# Reshaping a nanobody against dephospho-CoA kinase

The target is dephospho-CoA kinase, the enzyme that completes coenzyme A synthesis. The site is largely polar, with charged helical residues beside short stretches of strand and loop. All structures, contacts and outcomes described here are model predictions, not experimental findings.

Target sequence: MIIGITGKNAAGKGELAEHLKSKGFVYFSLSDALRDEATKQGLDHSRDVLIKLGTEIRGKFGNGILAVKINEKISKLQNKDIVVDSIRNPGEIEELRKNDGFILIGVHTDSKIRFERLLNRGRTGDSKTFEEFEEHEKKENNDEGSGQQLDKCMGLVDKIINSNGTIEEANDGLDLYLDSLENQ

Starting nanobody: QVQLQESGGGLVQPGGSLRLSCSASGSFFSRYRMGWYRQALGKQRELVANIADGGYPSYIDSVKGRFTISRDNAKNMVYLQMNSLKPEDTAVYFCNAQDSSDIDDEDFQPYWGQGTQVTVSS

Both chains are numbered sequentially, without an antibody numbering scheme. The nanobody's CDR1 loop meets the target's E18, K21, D32 and D36. CDR2 and the framework lie against the target's T39 and H45, while CDR3 reaches its R35, R47, R88 and R123. Every replacement is in the nanobody, and each mutant is built on and compared with the running best, initially the starting design.

## S58T/D104F

In CDR2, S58 rests on the target's T39, and in CDR3, D104 forms salt bridges with the target's R47 and R88. What do threonine and phenylalanine do here?

The mutant ranks about level in silico and is not kept. T58 also reaches the target's D36, while F104 packs against its I51, R88 and Q148 and makes a backbone hydrogen bond to R47. This packing may offset the lost charge pairs.

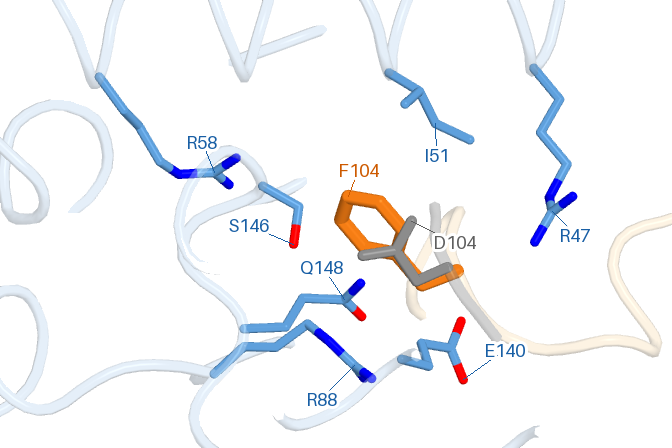
D104F near the target's R47, I51, R88 and Q148, with the old side chain gray, the new one orange and target residues blue. Dashes in these pictures mark polar contacts in a single prediction; a bond that most other predictions lack is treated as absent in the text.

## S30I/Y111R

S30 in CDR1 hydrogen-bonds to the target's E18 and K21, and Y111 in CDR3 to its R123. How do isoleucine and arginine fare?

The pair is disfavored by the calculation, which finds no reliable pose. Isoleucine lacks serine's hydroxyl, and arginine brings positive charge toward the target's R123, so either could be responsible.

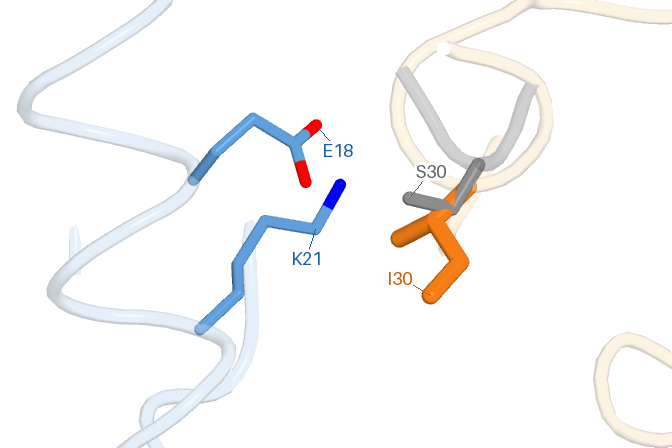
S30I beside the target's E18 and K21.

## R31L/D107E

R31 in CDR1 only grazes the target around E15 and E18, while D107 in CDR3 forms a salt bridge with the target's R121. What follows from leucine and glutamate?

The mutant underperforms in silico, with no dependable binding mode. Leucine removes a positive charge near acidic target residues, and the longer glutamate may misplace its carboxylate, though neither idea is tested alone.

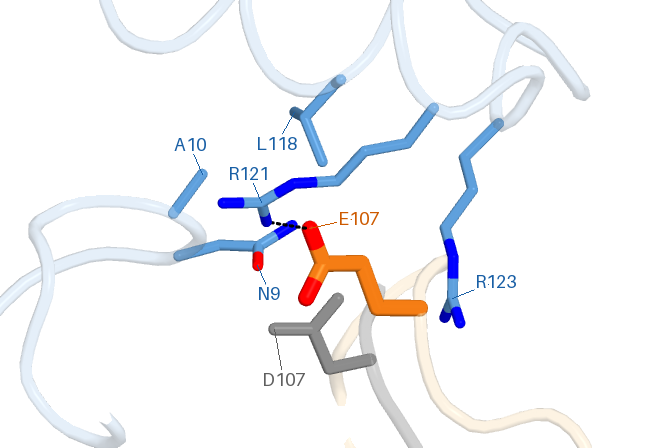
D107E near the target's N9, R121 and R123.

## E106P/F108Y

In CDR3, E106 contacts the target's N9, L118 and R123, and F108 lies against its R35, S46, R47 and L50. How does the loop take proline and tyrosine?

The calculation shows little change, and the running best stands. P106 only brushes the target's N9, and Y108 retains packing on R47 alone. New contacts elsewhere, including a hydrogen bond from the nanobody's S58 to the target's D36, may compensate.

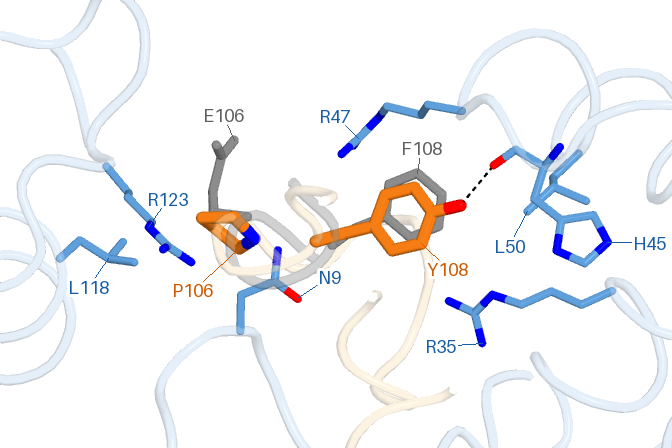
F108Y and E106P with the target's N9, R35, R47 and R123.

## R31K/R33K

In CDR1, R31 skims the target, whereas R33 forms salt bridges with the target's D32 and D36 and packs on its R35. What happens when both become lysine?

The exchange is computed to be unfavorable and gives no trustworthy pose. Charge is conserved, so lysine's different shape or hydrogen bonding may matter at one or both positions.

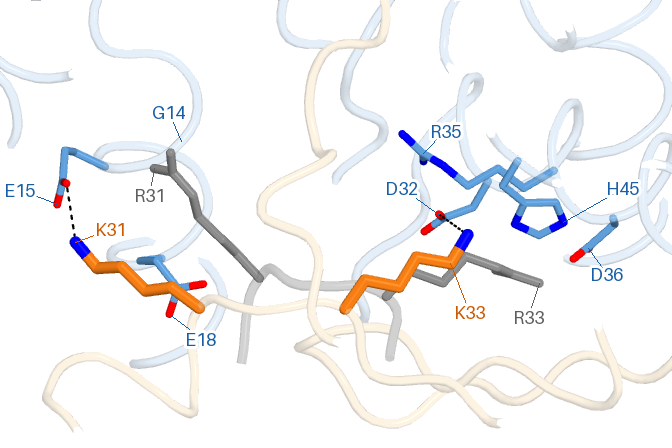
R33K and R31K near the target's E15, E18, D32 and D36.

## S101F/Y111D

S101 in CDR3 sits loosely by the target's Y27, S29 and S86, and Y111 hydrogen-bonds to its R123. What do phenylalanine and aspartate bring?

This mutant is disfavored by the calculation and cannot be placed with confidence. A ring may be too bulky at 101, although the short, charged aspartate at 111 could also be the cause.

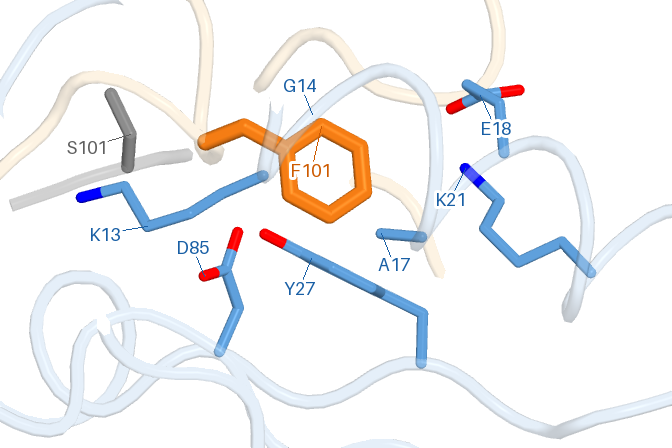
S101F laid onto the earlier design's pose, near the target's K13, G14, Y27 and D85.

## S100R/E106S

S100 in CDR3 packs on the target's Y27 and hydrogen-bonds to its D32 and, through the backbone, S29. E106 lies against the target's N9, L118 and R123. How do arginine and serine compare?

They underperform in silico, leaving the pose uncertain. Since proline was tolerated at 106, suspicion falls more on arginine crowding the serine's niche.

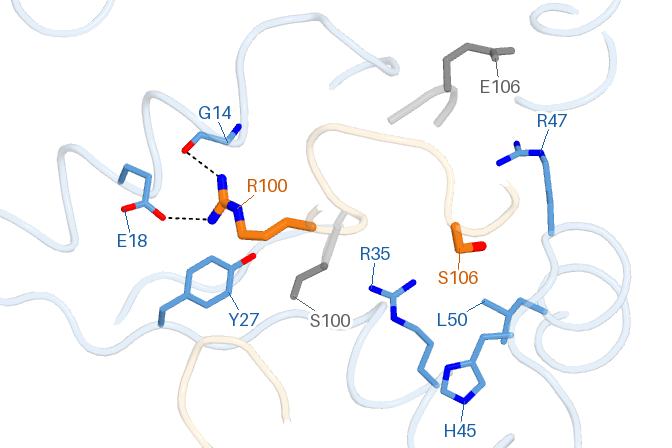
S100R and E106S, with target residues including Y27, R35 and R47.

## D104H/Y111W

D104 pairs with the target's R47 and R88, and Y111 with its R123. What is the effect of histidine and tryptophan?

The computed result is about even, so neither is adopted. H104 packs much as phenylalanine did and hydrogen-bonds to the target's Q148, while the nanobody's D105 takes up a salt bridge with the target's R88. W111 hardly reaches R123, suggesting that the tyrosine's hydrogen bond is dispensable.

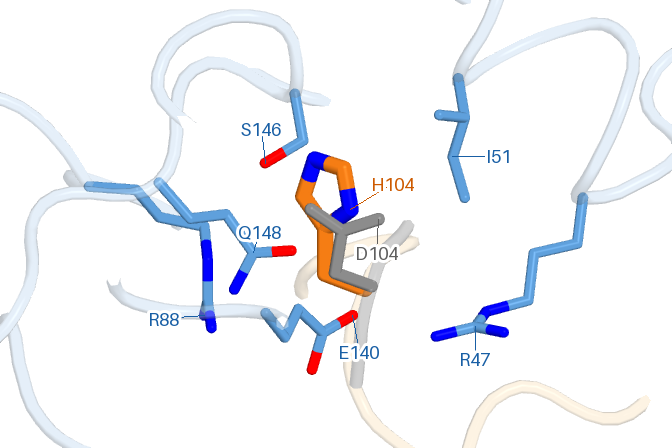
D104H among the target's R47, I51, R88 and Q148.

## R33L/D102Y

R33 bridges the target's D32 and D36, while D102 in CDR3 contacts the target's S86 and forms a salt bridge with its R88. How do leucine and tyrosine perform?

The combination is computed to be unfavorable, and no convincing pose emerges. Placing larger hydrophobic surfaces among charged target residues may be costly, but the two effects cannot be separated.

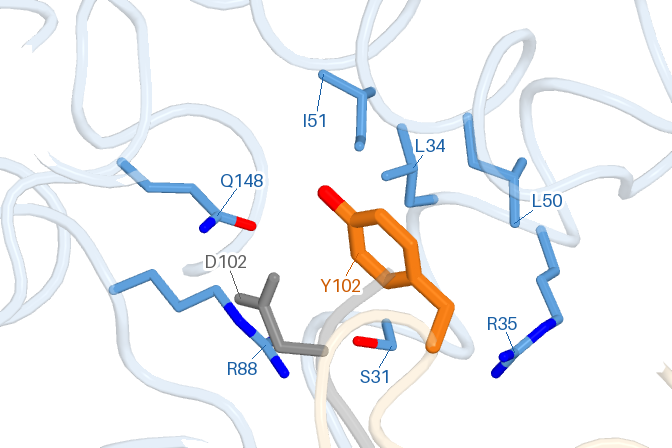
D102Y near the target's S31, R35, L50 and R88.

## S30Q/D107E

S30 bonds to the target's E18 and K21, and D107 to its R121. What if each gives way to a longer polar residue?

The mutant underperforms in silico and has no reliable placement. Both D107E mutants fare badly, as do both with S30 replaced, so extra length may be unwelcome at either position.

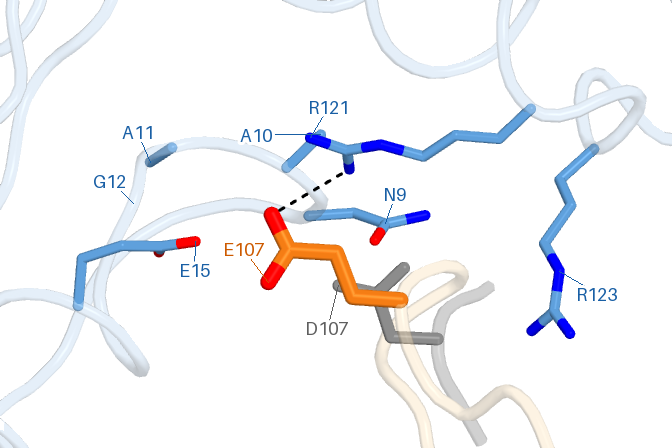
D107E near the target's N9, E15, R121 and R123.

## Y59E/F108Y

Y59 in CDR2 lightly touches the target's T39, and F108 lies across its R35, S46, R47 and L50. What comes of glutamate and tyrosine?

The calculation rates the mutant about equal, and it is set aside. E59 stays peripheral, while Y108 packs on the target's R47 and hydrogen-bonds to the H45 backbone. That gain may be balanced by the nanobody's Q98 and D99 losing their bonds to the target's R35.

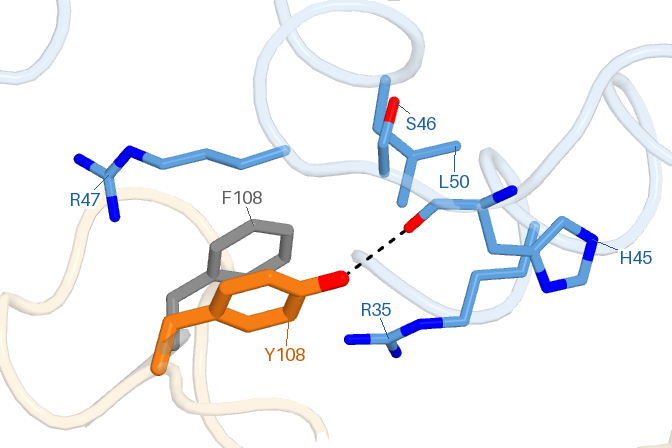
F108Y beside the target's R35, H45, R47 and L50.

## Y56T/S58T

In CDR2, Y56 has no lasting contact with the target, and S58 rests on the target's T39. What do two threonines do?

The mutant outperforms the running best in silico and takes its place. T56 still makes no steady contact, and T58 still meets the target's T39, so local contacts do not explain the gain. Elsewhere, the nanobody's R31 gains a salt bridge with the target's E15, while D102 loses its bridge to the target's R88.

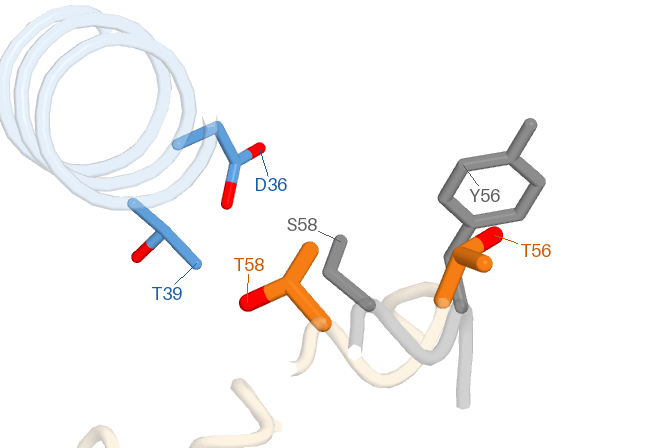
S58T and Y56T with the target's D36 and T39.

## R33S/I103V

R33 pairs with the target's D32 and D36. In the running best, I103 of CDR3 packs on the target's S86, R88 and L150, with a backbone bond to N9. What happens when both shrink?

The pair is favored by the calculation and carried forward. S33 gives up the salt bridges but still packs on the target's R35, and V103 sits against the target's S31 and L50. The nanobody's A52 and T58 now reach the target's D32 and D36, so smaller side chains may allow a closer fit.

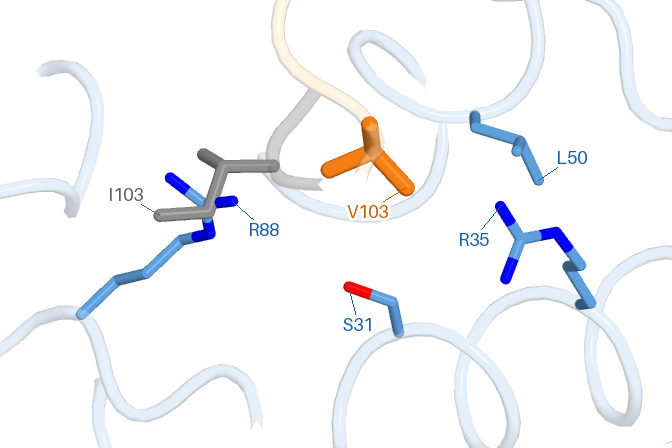
I103V near the target's S31, R35, L50 and R88, with the old binder laid onto the new pose.

## S100K/D105R

S100 contacts the target's Y27, S29 and D32, while D105 in CDR3 just grazes the target's R47. How are lysine and arginine received?

The mutant is strongly disfavored by the calculation, with no credible pose. Lysine may overfill the serine's niche, and arginine may be repelled by this arginine-rich part of the target.

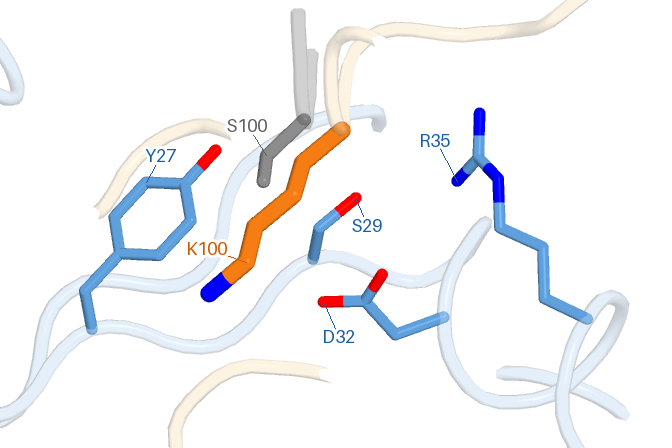
S100K among the target's Y27, S29, D32 and R35.

## T58N/D107G

T58 packs on the target's D36 and T39. D107 now lies against the target's R123 and bonds to it through the backbone. Where do asparagine and glycine lead?

The change is computed to be favorable and becomes the running best. N58 keeps the packing and adds a hydrogen bond to the target's D36, and the nanobody's N50 gains bonds to D36 and T39. G107 scarcely touches the target. The polar network is a plausible cause, though glycine's flexibility could contribute.

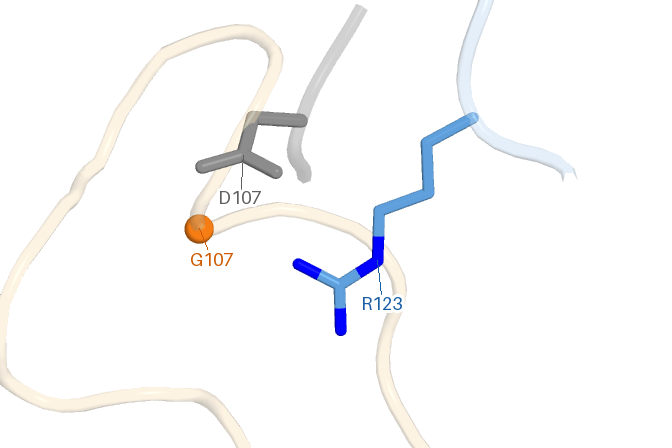
D107G beside the target's R123, with the old binder laid onto the new pose.

## D104G/G107D

D104 forms a salt bridge with the target's R88, and G107 barely reaches its R123. What if the two exchange identities?

The outcome is essentially unchanged in silico, and the running best stays. G104 makes a backbone bond to the target's R47, while D107 contacts its N9, L118 and R123 and forms a salt bridge with R121. One charge pair may simply substitute for another.

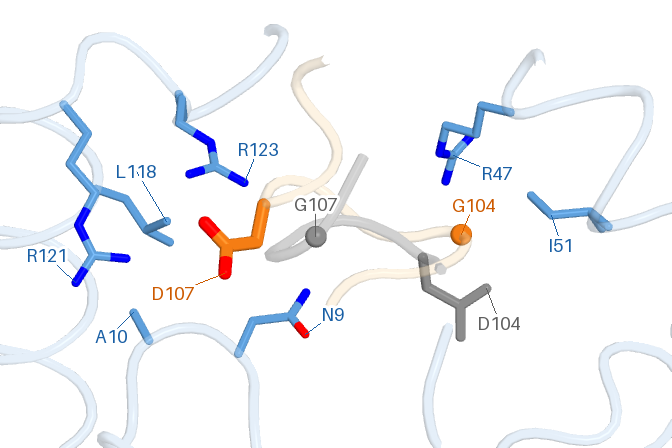
G107D and D104G near the target's N9, R47, R121 and R123, with the old binder laid onto the new pose.

## S100H/D102S

S100 lies by the target's Y27, S29 and D32, and D102 now bonds through its backbone to the target's R35. How do histidine and serine fare?

The mutant underperforms in silico and is dropped. H100 keeps the serine's contacts and adds others, but S102 makes only glancing contact, and the nanobody's S101 loses its bonds to the target's D85 and S86. The larger ring, the lost aspartate or both may displace the loop.

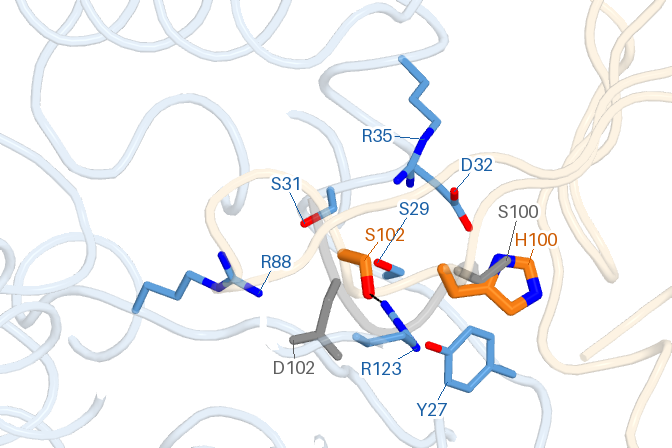
S100H and D102S with the target's Y27, S29, D32 and R35.

## The overall best

The best design carries R33S/Y56T/S58N/I103V/D107G. It far outperforms the starting nanobody in silico, and its interface is predicted with confidence.

Final nanobody: QVQLQESGGGLVQPGGSLRLSCSASGSFFSRYSMGWYRQALGKQRELVANIADGGTPNYIDSVKGRFTISRDNAKNMVYLQMNSLKPEDTAVYFCNAQDSSDVDDEGFQPYWGQGTQVTVSS

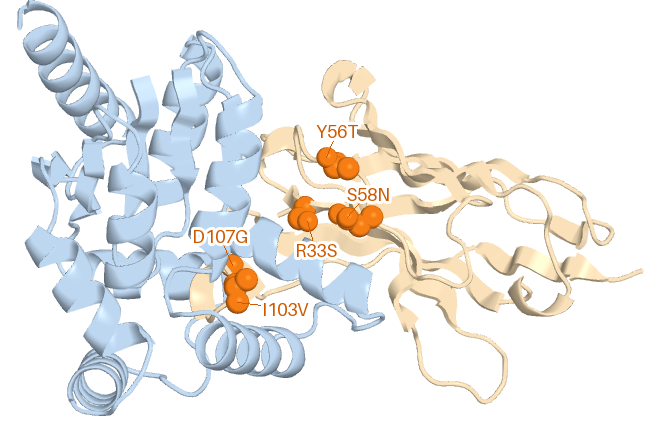
The final complex, with the target pale blue, the binder pale orange and side chains that differ from the start as orange spheres.

## What does this target want from a binder?

The predictions favor compact polar side chains at the center of the interface. The nanobody's S100 and S101 meet the target's Y27, S29, D32, D85 and S86. Its S33, N50 and N58 hydrogen-bond along the target's D32, D36 and T39, while Q98 and the CDR3 backbone hold R35. Hydrophobic packing comes from the nanobody's L47 against the target's T39 and H45, V103 against its L50, and F108 against its R47.

At the edge, the predictions favor keeping the nanobody's S30, R31 and D53, which complement the target's E15, E18 and K21. Other salt bridges seem negotiable: position 104 tolerates rings or glycine, and the best design does without those first made by positions 33, 102 and 107.

The calculations argue against larger residues at 30, 100 and 101, glutamate at 107, charge at 111, and added positive charge facing the target's arginines. Because replacements always came in pairs, these preferences remain inferences about individual positions.